# Designing a minibinder against an AMMECR1 domain-containing protein

Target, an AMMECR1 domain-containing protein: MVATKEHCFYCFDVLLAHLRREPTPAPRFHNEAFPLFVTWNMIKYGEKELRGCIGSFRPLPLIQGLKQFALNSALEDSRFPPINLAETPYLSCAVSLLINFEEADNYLDWEIGKHGIWIEFKNTDGKKNTATYLPEVMPEQGWTKEETIQSLLRKGAFRGPITPEVCQSIKLTRYQSSKMEVTRQEYDQARGL

Starting binder: QFESWEDFEEQMFEQFLANSGDMGGPEARKRFERIMKKLKKDFGDDPEDIKQIFMGYLAFPPR

This is the structural model for those sequences.
Amino acid sequence: MVATKEHCFYCFDVLLAHLRREPTPAPRFHNEAFPLFVTWNMIKYGEKELRGCIGSFRPLPLIQGLKQFALNSALEDSRFPPINLAETPYLSCAVSLLINFEEADNYLDWEIGKHGIWIEFKNTDGKKNTATYLPEVMPEQGWTKEETIQSLLRKGAFRGPITPEVCQSIKLTRYQSSKMEVTRQEYDQARGL
Amino acid sequence: QFESWEDFEEQMFEQFLANSGDMGGPEARKRFERIMKKLKKDFGDDPEDIKQIFMGYLAFPPR
């Protein structure tokens, strides 16, 4: 397991210190570089709902990356208002570290529920575009591989007809995620609060 | 692959709009420019580097 609870605890340290205008506590993990995502979920009535999720496919040293994307995901995800201090008791934090990037043999050479996928394709103007979905997206949406590819092409702003020739021209990279998630209650316990 | 910084930004903005749902329009350009300014400040101005970070803002399913 590459992602650890200490990664998640640090994201809570960062967010709470920021919202309280306090210095960020020192991190307690090895500063190796990974592509990463930080996800905030809200727990309401036993239900987990997405509250913010931003990340980077460029590998970042974990201290810098988690510090920046704990805040970006909480404050800069335009789908949601910025997280405020009153919400923080109800949050959970997930850290996803992206690993095992592999060039696939073809656009279907990946596994739903195991892999995220990054596609590269030529748009109708001949320029290269890219698009990606994290591993958890396809099971959550209930998509087949073909539905996923159609959605990804549109996400990457491909506007022409989606033909077998277009699909077969896709360069696909598959990857996996090491994900760890902790609740605010777990964080409080770990910090003696 | 990009002919200019402006060409790069327009391609990224097209993807930003495609992923904005109901948040399109003139305010979408301001949000996009604020994100790009922050990314350039924090990570430098190489288009490929910025693209790999910016794609992390777009890794969600469409609405």

Every structure and binding outcome described here is computed, not measured.

## Step 1: Q15R, M55I, L58Y and F60L

With Q15R, M55I, L58Y and F60L in the binder, predicted affinity falls sharply. In the starting design, Q15 hydrogen-bonds to the backbone of target T130, M55 rests against target F57, W118 and A131, and the backbones of L58 and F60 bond to target K155. The variant cannot be placed reliably on the target, so contacts cannot identify the culprit. The starting design remains the current lead.

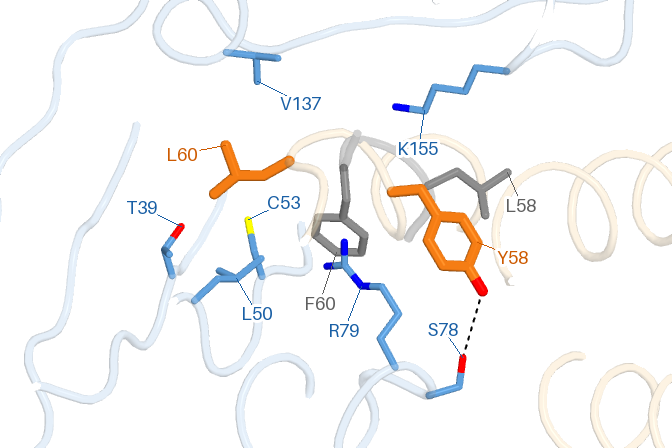
Binder replacements F60L and L58Y near target L50, C53, R79 and K155, with old side chains gray, new ones orange and target residues blue. The close-ups each come from a single predicted structure, whose polar contacts are dashed; the text follows the consensus of the predictions, so the two can differ.

## Step 2: Q15L and S20N

The pair Q15L and S20N is expected to enhance affinity. In helix 1, L15 gives up the hydrogen bond to target T130 but stays against target G156, while binder M55 gains contact with T130. Loop residue N20 grazes target S78. Leucine may suit the surface beside a glycine better than a polar amide does, though neither replacement is tested alone. Both enter the current lead.

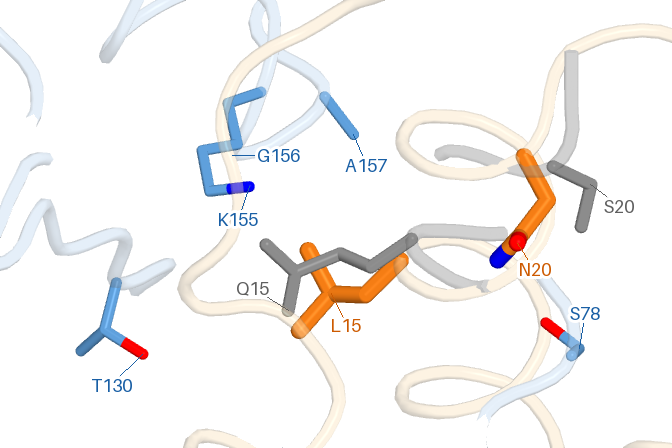
Q15L and S20N with target S78, T130 and G156.

## Step 3: Y57F and P61V

Predicted affinity holds about steady with Y57F and P61V. Without its hydroxyl, binder residue 57 loses a hydrogen bond to target N72, but the ring lies against target I54, F69 and N72. V61 keeps target Q141 and trades V137 for Y133 and W143. The new nonpolar contacts may offset the losses. Neither replacement is kept.

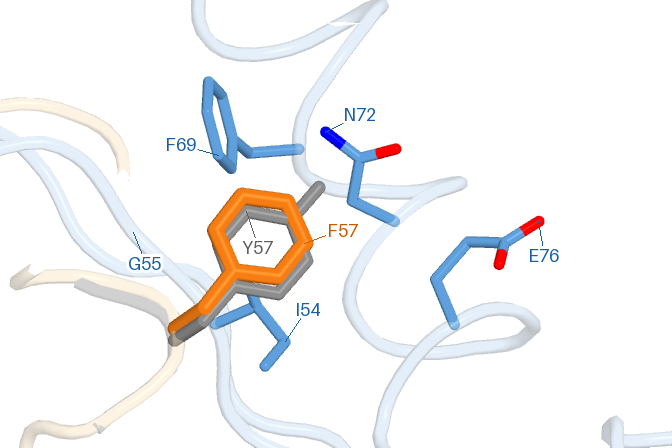
Y57F beside target I54, F69 and N72.

## Step 4: D22H and F60L

A binder carrying the loop replacements D22H and F60L is predicted to bind better. H22 lightly meets target S78 and R79, where aspartate had no lasting partner. Binder L60 preserves the contacts with target R79 and K155 and adds target L50 and C53, suggesting that leucine fits this partly nonpolar patch better than a rigid ring.

Elsewhere, binder A59 gains a backbone hydrogen bond with target L134, K51 a hydrogen bond to target T130, and R34 a salt bridge with target E76. Both replacements join the current lead. F60L also appeared in step 1, so it is unlikely to explain that loss by itself.

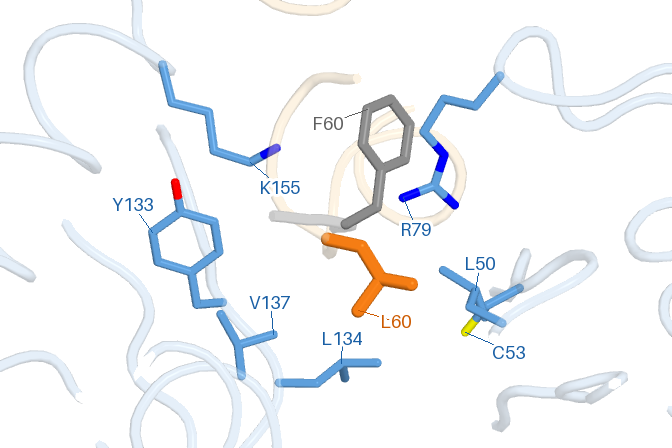
F60L among target L50, C53, R79 and L134.

## Step 5: Q1S, F43Y, I50L and Q52L

Together, Q1S, F43Y, I50L and Q52L leave predicted affinity essentially unchanged. In helix 2, F43 contacts target R58, L60, Q68 and F69, whereas tyrosine retains only L60. In helix 3, L52 keeps its backbone bond with target F57 and reaches target W118, perhaps compensating. Binder S1 and L50 make no persistent target contact. The current lead stands.

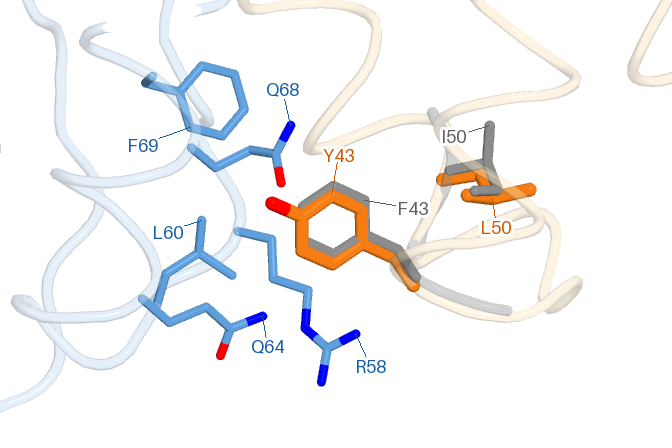
F43Y and I50L, shown with target R58, L60, Q68 and F69.

## Step 6: K38S and Q52L

K38S with Q52L is expected to make little difference to affinity. Binder K38 only skims target N72 in the current lead, so serine has little to lose. L52 again adds target W118, and its hydrogen bond with target F57 survives, as it uses only main-chain atoms. Neither replacement is adopted.

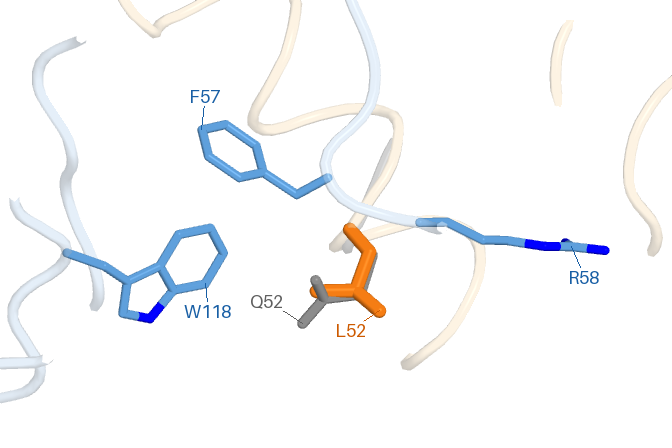
Q52L next to target F57, R58 and W118.

## Step 7: Q1Y, D49A, M55T and G56T

The combination of Q1Y, D49A, M55T and G56T is predicted to bind far worse, and is discarded. No dependable complex emerges. Three replacements strike helix 3, where D49 forms a salt bridge with target R58, M55 meets target F57 and W118, and G56 bonds backbone to backbone with target G55. A branched threonine might crowd that close approach at 56 or fall short of the aromatic rings at 55, but these effects cannot be separated.

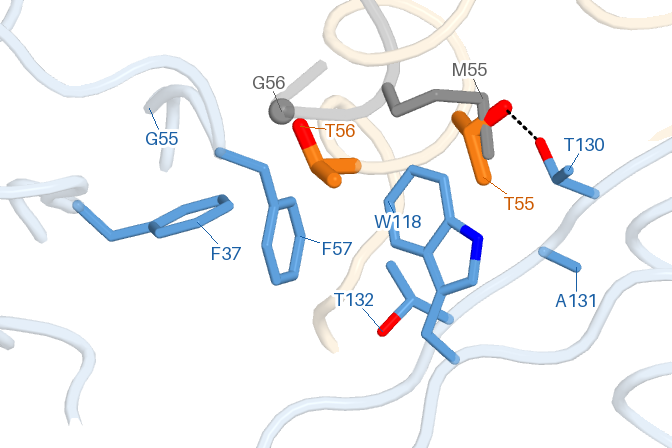
G56T and M55T near target G55, F57, W118 and A131.

## Step 8: F16D and P61Y

Predicted affinity falls with F16D and P61Y. Binder position 16 loses its faint contact with target S78. Y61 finds hydrogen bonds to target R79 and E136, but the bonds from binder K51 to target T130 and from binder A59 to target L134 disappear. The bulky tyrosine may displace the terminal loop, or aspartate, a poor helix former, may unsettle helix 1. The current lead is retained.

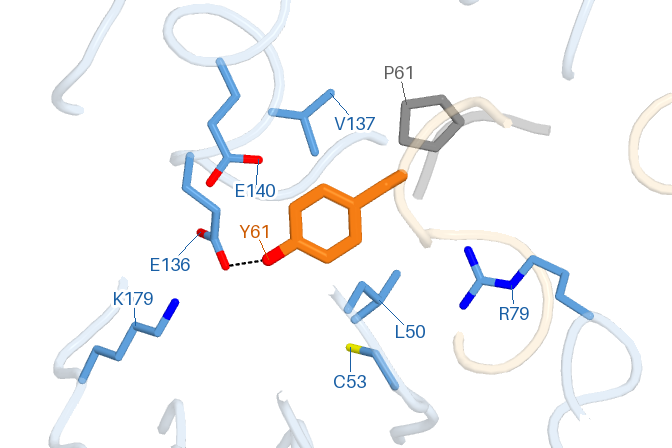
P61Y with target C53, R79, E136 and V137.

## Step 9: F43N and Q52E

F43N and Q52E are expected to reduce affinity. E52 keeps the contacts glutamine made, whereas N43 loses target L60 and F69 and only brushes R58 and Q68. Binder D42 also loses its hydrogen bond to target Q68. Removing a ring from a hydrophobic patch seems the likelier cause, although the new charge at 52 could contribute. Both replacements are dropped.

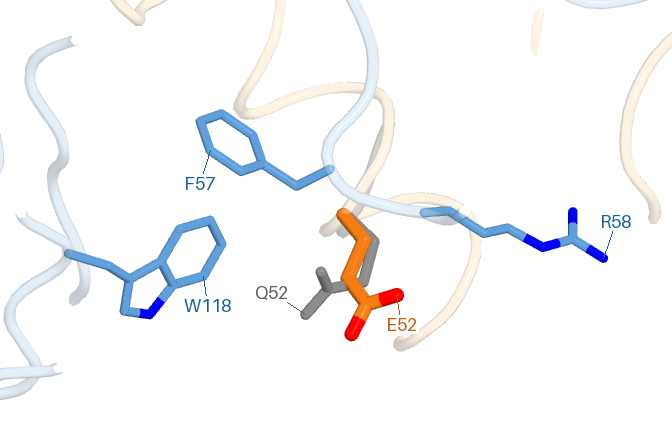
Q52E alongside target F57, R58 and W118.

## Step 10: E14F, N19M, N20R and F43I

With E14F, N19M, N20R and F43I, the design is predicted to bind much worse, and its position on the target is uncertain. The original side chains supply a salt bridge from E14 to target R159, hydrogen bonds from N19 to target K155 and from N20 to target S78, and a ring beside target L60. Losing them together may be too costly, and R20 brings positive charge toward an already basic region. The current lead is unchanged.

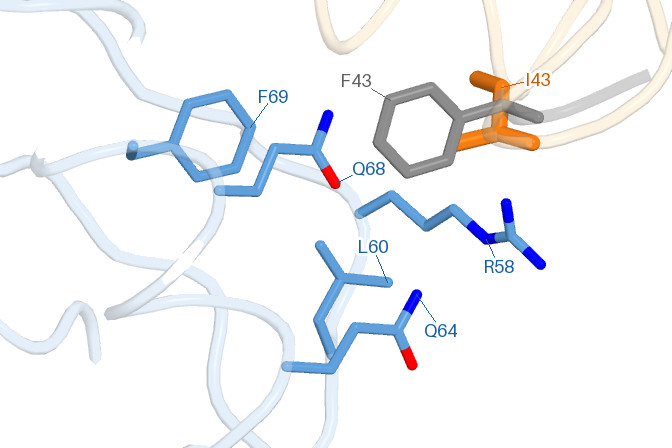
F43I near target R58, L60, Q68 and F69.

## Step 11: A18I, M23L, D42N and F43Y

Predicted affinity rises with A18I, M23L, D42N and F43Y. In helix 1, I18 extends alanine's contact with target A157 to K155, plausibly covering the lysine's hydrocarbon stem. The other replacements thin their contacts: L23 only grazes target S78, N42 loses the hydrogen bond to target Q68, and Y43 retains just target L60.

Elsewhere, binder K38 gains a salt bridge with target E76, Q52 a backbone bond with target R58, and H22 firmer contact with target R79, while binder N19 and N20 lose hydrogen bonds. No single replacement can be credited in this mixed exchange. All four pass into the current lead.

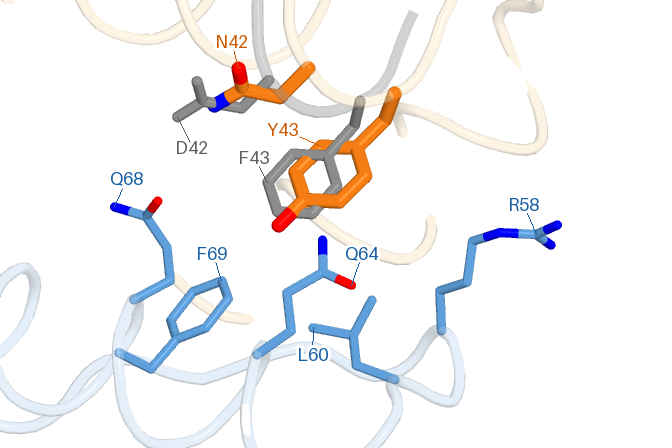
F43Y and D42N with target R58, L60 and Q68.

## Step 12: N20E, D49L, M55N and L60D

The set N20E, D49L, M55N and L60D is expected to reduce affinity greatly, and is not kept. No trustworthy bound arrangement is found. Binder N20 and D49 have only marginal contacts in the current lead, but M55 lies against target F57 and W118, and binder L60 against target L50, C53 and R79. Polar groups at these two sites would probably shed water with little in return, even with R79 near the aspartate.

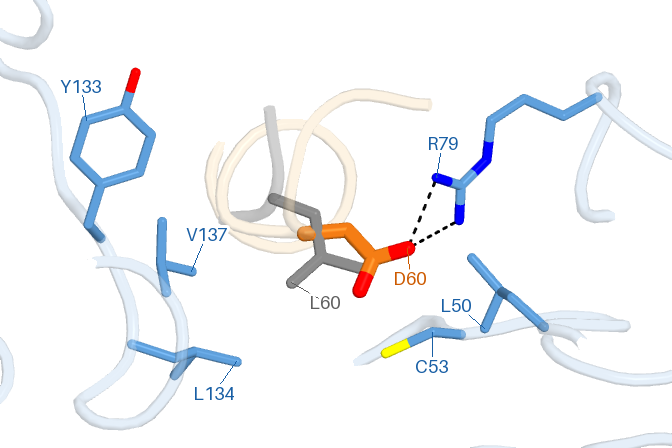
Binder L60D amid target L50, C53, R79 and L134.

## Step 13: Q52L and I53V

The variant with Q52L and I53V is predicted to bind about as well as the current lead. L52 keeps the backbone bond with target F57 and loses the one with R58, while target W118 is already within glutamine's reach. V53, one carbon smaller than isoleucine, still leans on target R58. Neither replacement is carried forward.

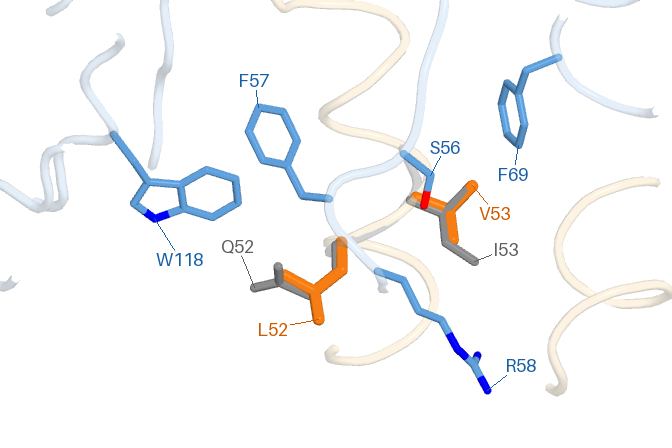
Q52L and I53V beside target F57, R58 and W118.

## Step 14: M55K and A59N

Predicted affinity falls steeply with M55K and A59N. K55 still meets target F57 and W118 and even hydrogen-bonds to T130, but loses A131. N59 stays by target F37 and F57 yet loses L134, including the backbone bond. Placing a charge and an amide among nonpolar residues probably costs more than the new hydrogen bonds repay. The current lead stays.

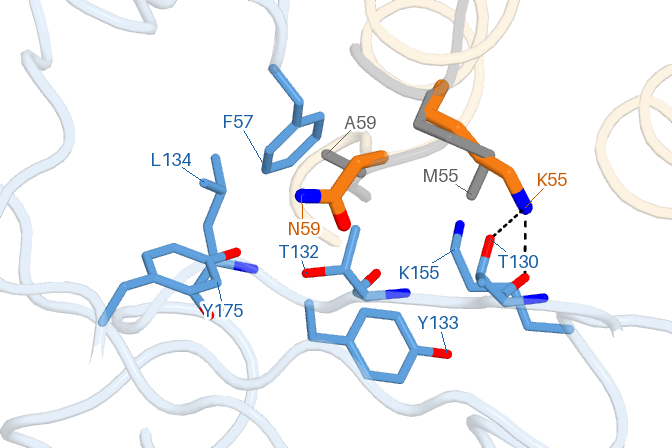
A59N and M55K with target F57, T130, Y133 and L134.

## Step 15: E14K and F16W

E14K and F16W, both in helix 1, leave expected affinity about level. K14 loses contact with target A157 and the salt bridge with R159, while W16 sits more fully against target S78. Either the salt bridge contributes little or the larger ring makes up for it. The pair is not adopted.

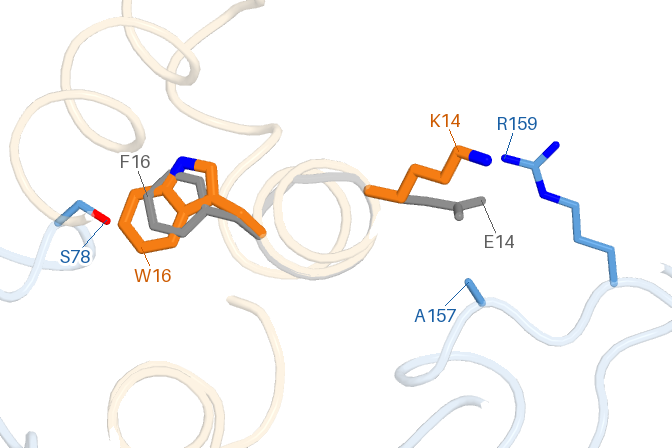
E14K and F16W near target S78, A157 and R159.

## Step 16: E14Q and F16D

With E14Q and F16D, the binder is predicted to bind worse, so the current lead is kept. Neither new residue holds a target contact. Because position 14 lost the same partners in step 15 without a net penalty, suspicion falls on F16D, which also featured in step 8. F16's faint contact with target S78 hardly explains the loss; the ring may instead support the binder's own fold.

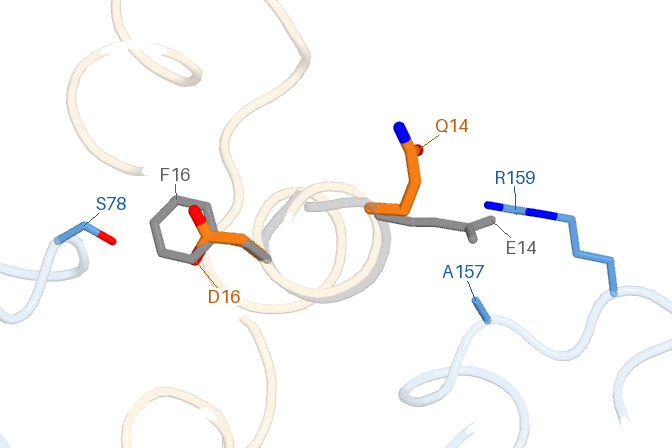
E14Q and F16D near target S78, A157 and R159.

## The resulting design

The best design comes from step 11 and carries Q15L, A18I, S20N, D22H, M23L, D42N, F43Y and F60L. It is predicted to bind far better than the starting binder, with a confidently modelled interface.

Final binder: QFESWEDFEEQMFELFLINNGHLGGPEARKRFERIMKKLKKNYGDDPEDIKQIFMGYLALPPR

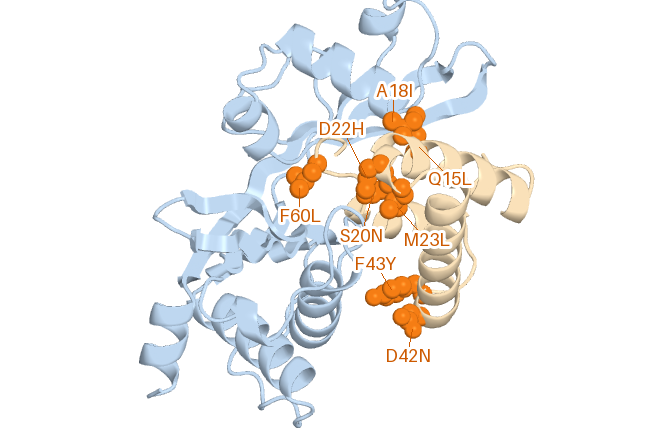
The whole final complex, with the target pale blue, the binder pale orange and side chains that differ from the start as orange spheres.

## What this target wants from a binder

The predictions favor an interface centred on the binder's helix 3 and terminal loop. There they favor a long nonpolar methionine at 55 against target F57 and W118, a small alanine at 59 by target F37 and L134, and leucine at 60 by target L50 and C53. Backbone hydrogen bonds from binder Q52, G56, L58 and A59 secure this stretch, and glycine is the cautious choice at 56.

Around that core, the favored designs have aliphatic residues at binder positions 15 and 18 facing target K155 to A157, and aromatic rings at 16, 43 and 57. Histidine at 22 reaches target S78 and R79. Salt bridges link binder D7, E14 and K38 to target K127, R159 and E76, respectively, although the one from E14 appears replaceable. Binder positions 52 and 53 tolerate leucine and valine.

The predictions argue against polar or charged side chains at binder positions 55, 59 and 60, aspartate at 16, and removing the ring at 43. Every variant that replaces M55 is predicted to bind far worse, even with isoleucine. Since all replacements were tried in combination, these preferences for individual positions remain inferences.